The target was the 3'-5' exonuclease domain of ribonuclease D from Psychromonas ingrahamii.

Target sequence: EIITTTAQLHDFIATLDGSPISLDTEFVRTRTYAANLGLLQISQNTQITLIDPIAVGDLSSFWQAIDNKNIILHASSEDLEIIRDHKGDLNFTLFDTQIACSFLNMGASLGYAKMVETLEAVIVDKGESRTDWCARPLSEKQINYAGVDVLYLQPCLEKLQQQLE

Starting minibinder sequence: SSEAERRMYEELISILEKIIKNLKKIIEEGDEEAKKETKELLKKLKRIILKSDSPDQLKDAQKAQQINDNFERGNYEKAREVAQELKQIFEEQL

Predicted complex (target, then binder):
């Protein structure tokens, strides 16, 4: 479930297809506001994968694997900043579910948890967002929180797109 | 507690049995009332799983969402297969 080696990363990349990829990041900012990437969460076809960037070290093969893909994020500005810093570019198509919610008058800055409650009828836990994502080992609560943060992006986007049509 | 956990798994299994039965009706008859009921049962299933303190919460939530997404896409045979798998996983907890 959590990728911690380069070999595991390559095996995971081999499973990716052309379907949209849901992404989220967890990070810690230093006093200089630089972001230290602590966790990368991916979902495709309702299969969740977590990548430990600290343990793997070199994520270049993953960054290349998302080139030209359709990427789903929620409230993407900080995530895109981190991705650009680590990947070097944003060579993919972005679908931001918060922006889609804004176009549907569901709120100008609707949070992920509220979007999911509205569209998928579940209540998601908000409690781990400010933990130390660079500390190891990650707790079960951190892992569950991070996985849930990508689980509902694609089904929410599908419902949002239906309402925009 | 152990008794609360048993009651939770019994409820989850009961919900999945109803979903599986309804999916059969949808496949064989196109039953629209079964579709409406299945949608509500899937919401309840997902809510119970996310409230649990189970170490398997994420894996269970993932499978529940797989059932939901296949159902929403009209892939009723696949939705039934995953529902049967999740039901068996919960039965092993009893």

All structures and effects on binding were predicted by computation rather than measured.

## Leu50Trp and Gln65Tyr

The binder mutations Leu50Trp and Gln65Tyr were predicted to destabilize the complex severely relative to the starting design, which remained the template. Leu50, in helix 2, had rested against target Val122 and Tyr152. Gln65, in helix 3, had lain against target Thr46, Leu151 and Tyr152 and hydrogen-bonded to Glu120. The mutant had no reliable binding mode, perhaps because the larger rings crowded these sites.

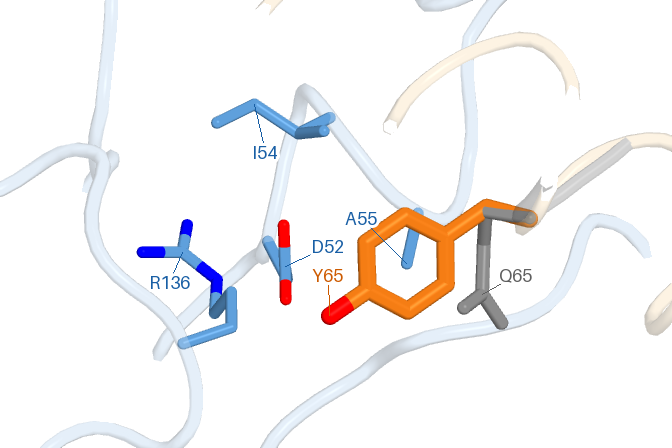
Gln65Tyr near target Asp52, Ile54, Ala55 and Arg136 (blue), with the old side chain gray, the new one orange and the template overlaid on the new pose. Dashes in these pictures mark polar contacts in a single prediction; the text goes by what most predictions agree on, which may be fewer bonds.

## Gln62His and Asn68Lys

Gln62His with Asn68Lys was computed to be highly unfavorable. Binder Gln62 had touched target Thr46 and hydrogen-bonded to Gln47 and the Ile48 backbone, whereas Asn68 only grazed the target. The mutant could not be placed with confidence; a shorter, stiffer histidine may not reproduce glutamine's hydrogen bonds.

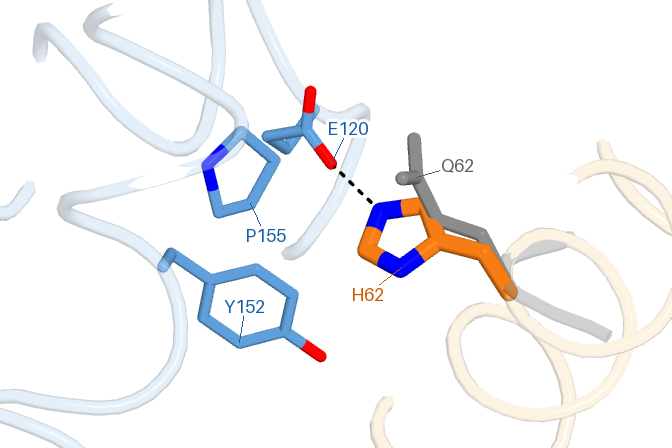
Gln62His near target Glu120, Tyr152 and Pro155, with the template overlaid on the new pose.

## Leu58Asn and Asp69Tyr

Together, Leu58Asn and Asp69Tyr were predicted to destabilize the complex greatly. Replacing binder Asp69 removed a like charge near target Glu120, yet no dependable pose emerged. Binder Leu58 had nestled against target Ile48 and Gly147, a nonpolar patch that probably suited asparagine poorly.

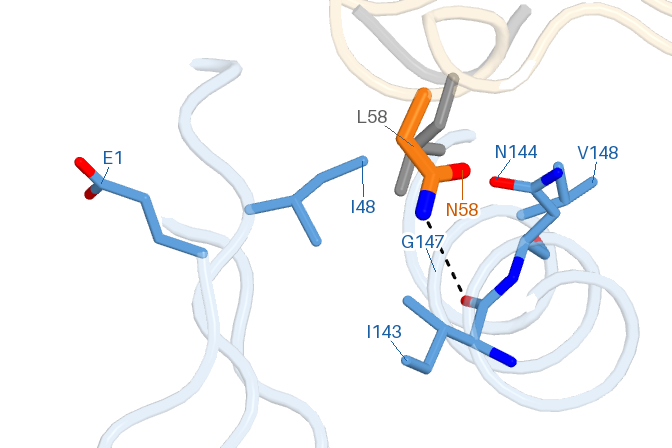
Leu58Asn with target Ile48, Ile143, Asn144, Gly147 and Val148.

## Pro55Arg, Lys59Ser and Gln62Glu

The combination of Pro55Arg, Lys59Ser and Gln62Glu was computed to be very unfavorable. Binder Pro55 and Lys59 had made little or no contact, which cast suspicion on position 62. Glutamate keeps glutamine's shape but adds charge and loses the hydrogen-bond donor. The pose was too uncertain to confirm this explanation.

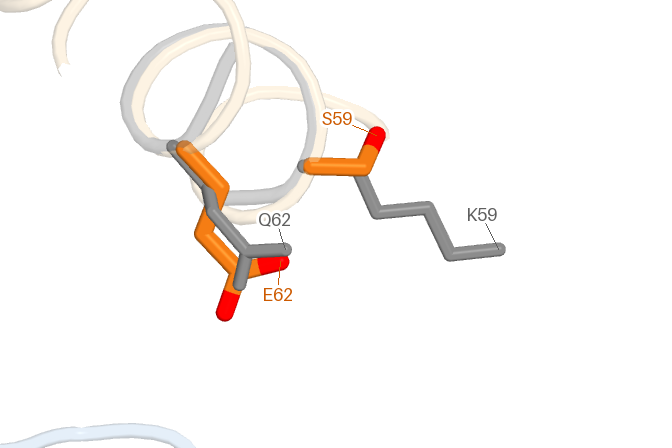
Gln62Glu and Lys59Ser, with the template overlaid on the new pose and no target residue close enough to draw.

## Lys46Leu and Gln65Leu

Introducing Lys46Leu and Gln65Leu was predicted to destabilize the complex strongly. Both original side chains had engaged target Glu120, Lys46 through a salt bridge and a hydrogen bond to its backbone, and Gln65 through a hydrogen bond. Leucine side chains can make none of these, which may explain why the mutant found no settled position.

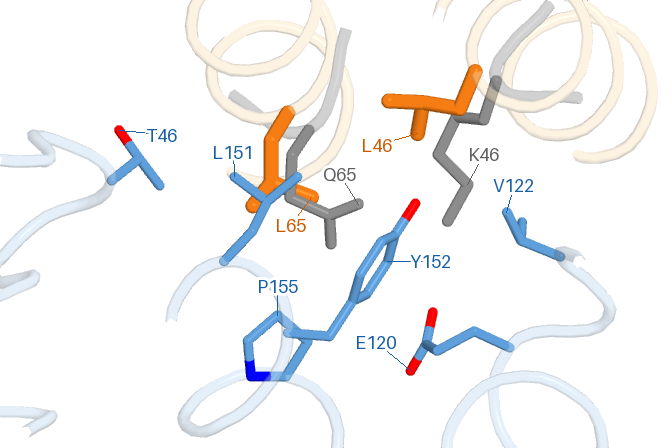
Gln65Leu and Lys46Leu with target Thr46, Glu120, Val122, Leu151 and Tyr152.

## Lys59Tyr, Gln65Leu and Glu72Trp

A mutant bearing Lys59Tyr, Gln65Leu and Glu72Trp was computed to be highly unfavorable. Its placement was unreliable. Of the replaced binder residues, only Gln65 had made substantial contact, so its loss was a plausible cause, although the new aromatic groups could have contributed.

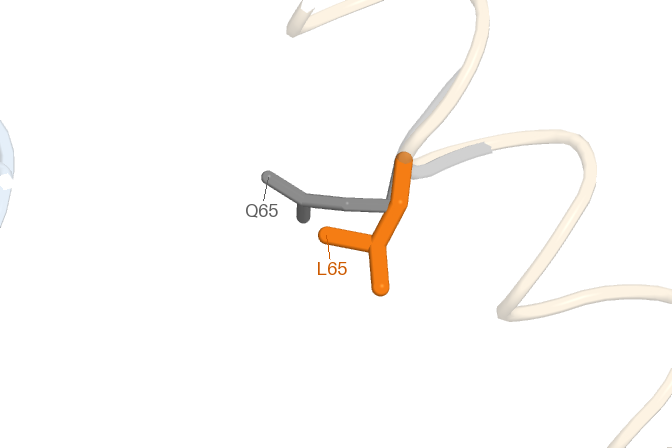
Gln65Leu, with the template overlaid on the new pose and no target residue within drawing range.

## Ser54Thr, Gln62Phe and Gln66Thr

Ser54Thr, Gln62Phe and Gln66Thr were jointly predicted to destabilize the complex by a wide margin. Binder Ser54 had only brushed target Asn144, while Gln66 had leaned on target Thr46. No clear binding mode remained. Phenylalanine could not replace the hydrogen bonds of Gln62, and threonine at 66 may have lacked reach.

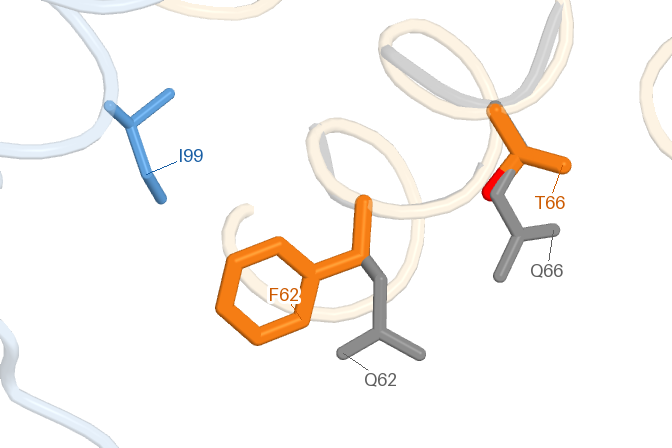
Gln62Phe and Gln66Thr with target Ile99, the template overlaid on the new pose.

## Arg47Asn and Ile67Thr

Arg47Asn with Ile67Thr was computed to be highly favorable, and this mutant became the template. Binder Arg47 had touched target Val122 and hydrogen-bonded to the Ala121 backbone. Asn47 bonded to the backbones of both Ala121 and Ile123; a compact amide, able to donate and accept, plausibly suited this target loop.

Binder position 67 made no lasting contact, although an indirect effect could not be excluded. Elsewhere, binder Gln66 gained a hydrogen bond to the target backbone at Thr46, and Lys46 lost its bond to the backbone at Glu120.

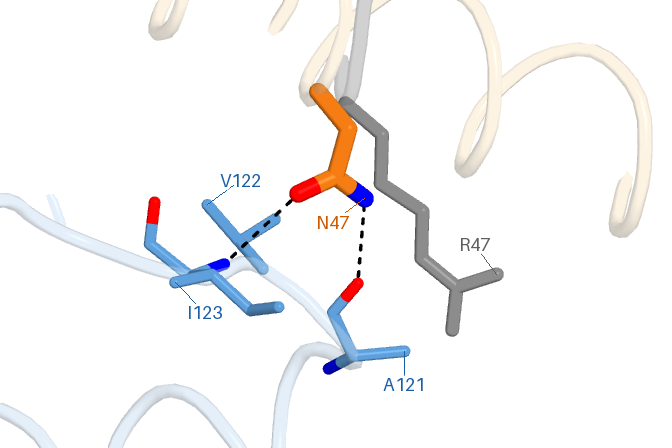
Arg47Asn with target Ala121, Val122 and Ile123.

## Gln57Leu and Gln66Thr

On the new template, Gln57Leu and Gln66Thr were predicted to destabilize the complex severely. Binder Gln57 had scarcely reached target Asn144, but Gln66 had rested on target Thr46 and bonded to its backbone. The mutant's pose was unresolved, possibly because the short, branched threonine could not span that gap.

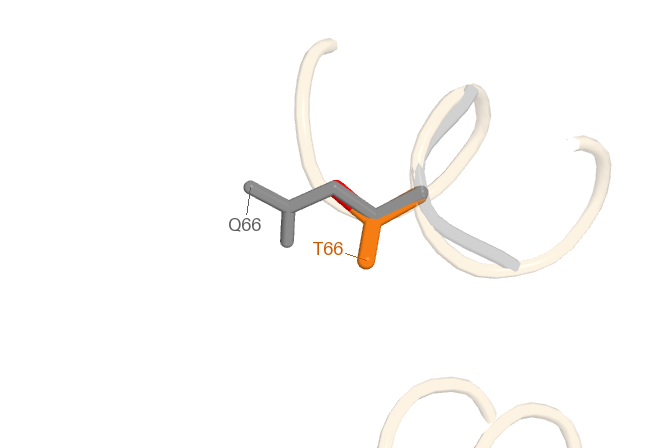
Gln66Thr, with the template overlaid on the new pose and no target residue near enough to show.

## Arg73His and Gln84Lys

The pair Arg73His and Gln84Lys was computed to be slightly favorable and was carried forward. Binder position 73 exchanged a salt bridge with target Glu158 for a hydrogen bond, while position 84, in helix 4, formed no persistent contact. Binder Gln62 lost its contact with target Thr46 and its hydrogen bond to Gln47, and binder Gln65 lost its bond to target Glu120. These changes did not readily explain the small gain.

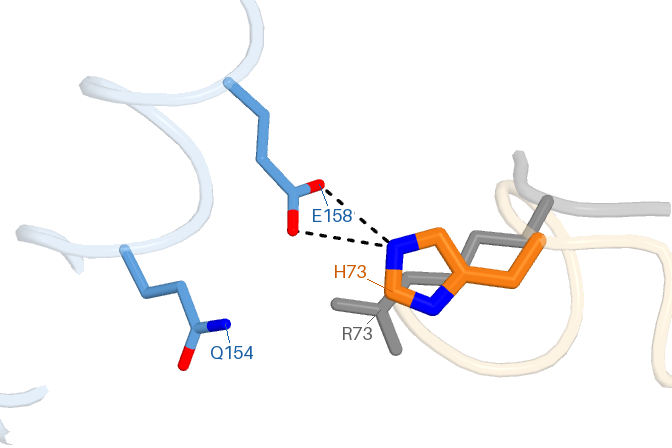
Arg73His with target Gln154 and Glu158.

## Lys21Glu, Thr38Val and Gln57Ile

Combining Lys21Glu, Thr38Val and Gln57Ile was predicted to destabilize the complex greatly. Of the new residues, only Ile57 met the target, at Asn144. Binder Lys51 and Gln62 picked up contacts, but Leu58 no longer touched target Ile48, and Gln62 moved its hydrogen bond along the target backbone from Ile48 to Thr46. This rearrangement may have outweighed the added packing.

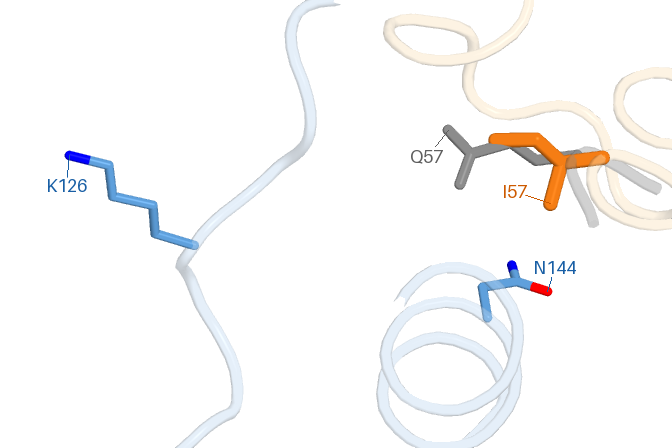
Gln57Ile with target Lys126 and Asn144.

## Gln66Glu and Asp69Arg

Gln66Glu with Asp69Arg was computed to be roughly neutral, and the template was retained. Binder Arg69 gave up aspartate's hydrogen bond to target Thr46, lay against Thr46 and Pro155, and formed a salt bridge with Glu158. Binder Glu66, lacking a donor, lost the bond to the Thr46 backbone. Gains and losses may have cancelled.

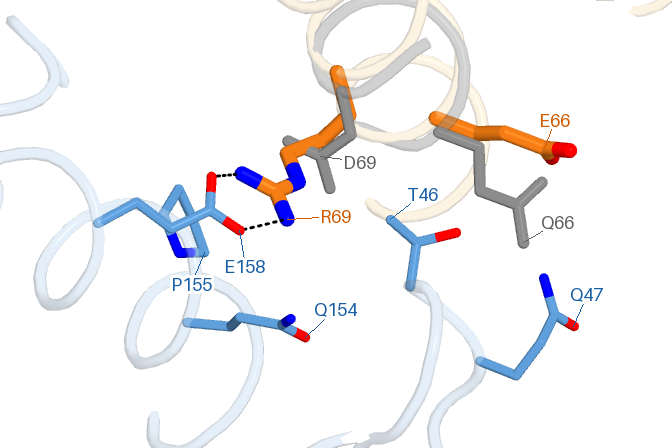
Asp69Arg and Gln66Glu with target Thr46, Gln47, Pro155 and Glu158.

## Ser1Leu and Asp69Asn

Ser1Leu and Asp69Asn were predicted to leave stability essentially unchanged and were not kept. Binder residue 1 had no regular target partner, and Asn69 preserved the hydrogen bond to target Thr46, suggesting that the negative charge mattered little. New contacts elsewhere, including binder Leu50 with target Val148, brought no evident benefit.

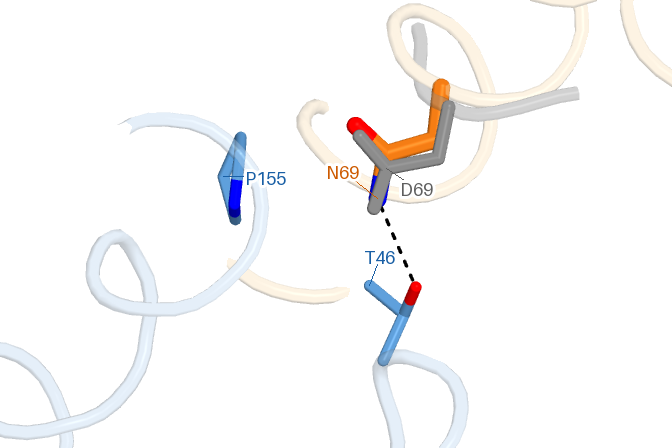
Asp69Asn with target Thr46 and Pro155.

## Pro55Lys and Gln65Tyr

Pairing Pro55Lys with Gln65Tyr was computed to be strongly unfavorable. Lys55 reached target Glu140, and Tyr65 kept target Thr46 and Leu151 but traded Tyr152 for Pro155. Binder Lys46 lost its salt bridge, while Leu50 and Leu58 parted from target Tyr152 and Ile48, respectively. The bulky ring may have shifted both helices away from their usual partners.

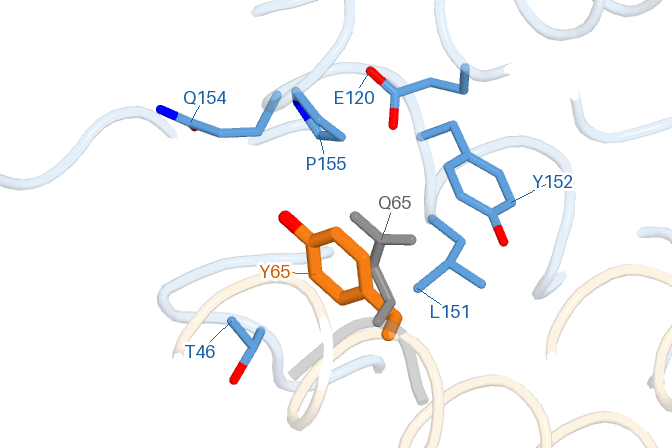
Gln65Tyr with target Thr46, Glu120, Leu151, Tyr152 and Pro155.

## Lys46Arg, Thr67Ile and Asp69Gln

Lys46Arg, Thr67Ile and Asp69Gln were together predicted to stabilize the complex, and all were kept. Arg46 maintained the salt bridge with target Glu120 and the contact with Val122. Gln69 exchanged a hydrogen bond to target Thr46 for packing against Pro155. The restored Ile67 made no lasting contact, and binder Leu50 lost touch with target Val122. Arginine's broader charged group or glutamine's reach may have helped, but their effects were not separated.

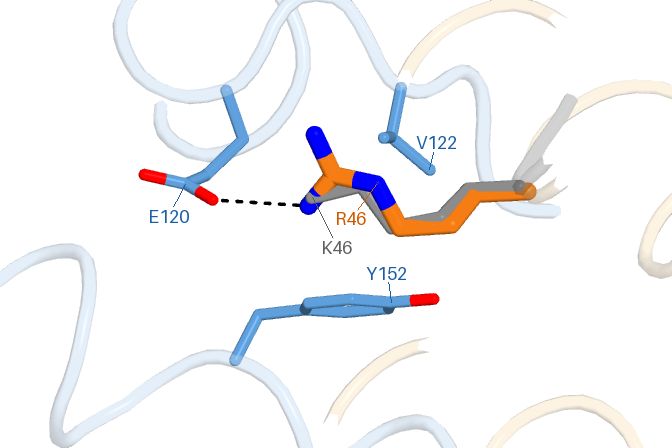
Lys46Arg with target Glu120, Val122 and Tyr152.

## The resulting design

The last mutant was the best overall, computed to be far more favorable than the start. It carried Lys46Arg, Arg47Asn, Asp69Gln, Arg73His and Gln84Lys.

Final sequence: SSEAERRMYEELISILEKIIKNLKKIIEEGDEEAKKETKELLKKLRNIILKSDSPDQLKDAQKAQQINQNFEHGNYEKAREVAKELKQIFEEQL

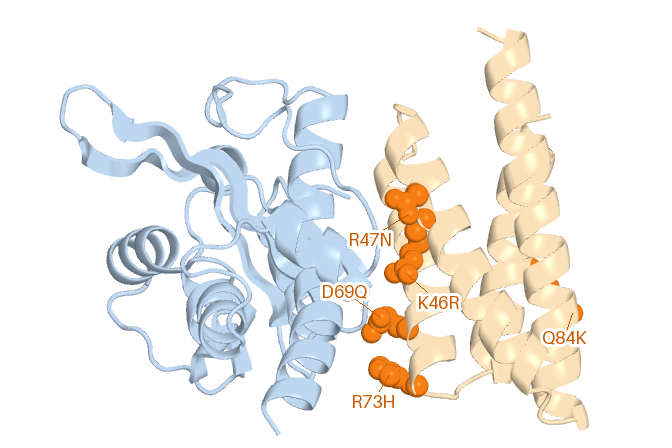
The final complex, with the target pale blue, the binder pale orange and side chains that differ from the start as orange spheres.

In binder helix 2, the predictions favored a positive charge at 46 facing target Glu120, a small amide at 47 for the target backbone at Ala121 and Ile123, and leucine at 50 against target Tyr152. In helix 3, they favored leucine at 58 on the target patch of Ile48, Gly147 and Val148, glutamines at 62 and 66 for the target backbone at Ile48 and Thr46, and glutamine at 65 against target Thr46, Leu151 and Tyr152. Position 69 accepted several polar side chains, and either arginine or histidine at 73 engaged target Glu158.

The changes to avoid were aromatic residues at binder positions 50, 62 or 65, leucine at 46 or 65, asparagine at 58, glutamate at 62, threonine at 66, and leucine or isoleucine at 57, although each was tested only alongside other mutations. Overall, the predictions favored modest nonpolar contacts surrounded by amides able to hydrogen-bond to the target's backbone.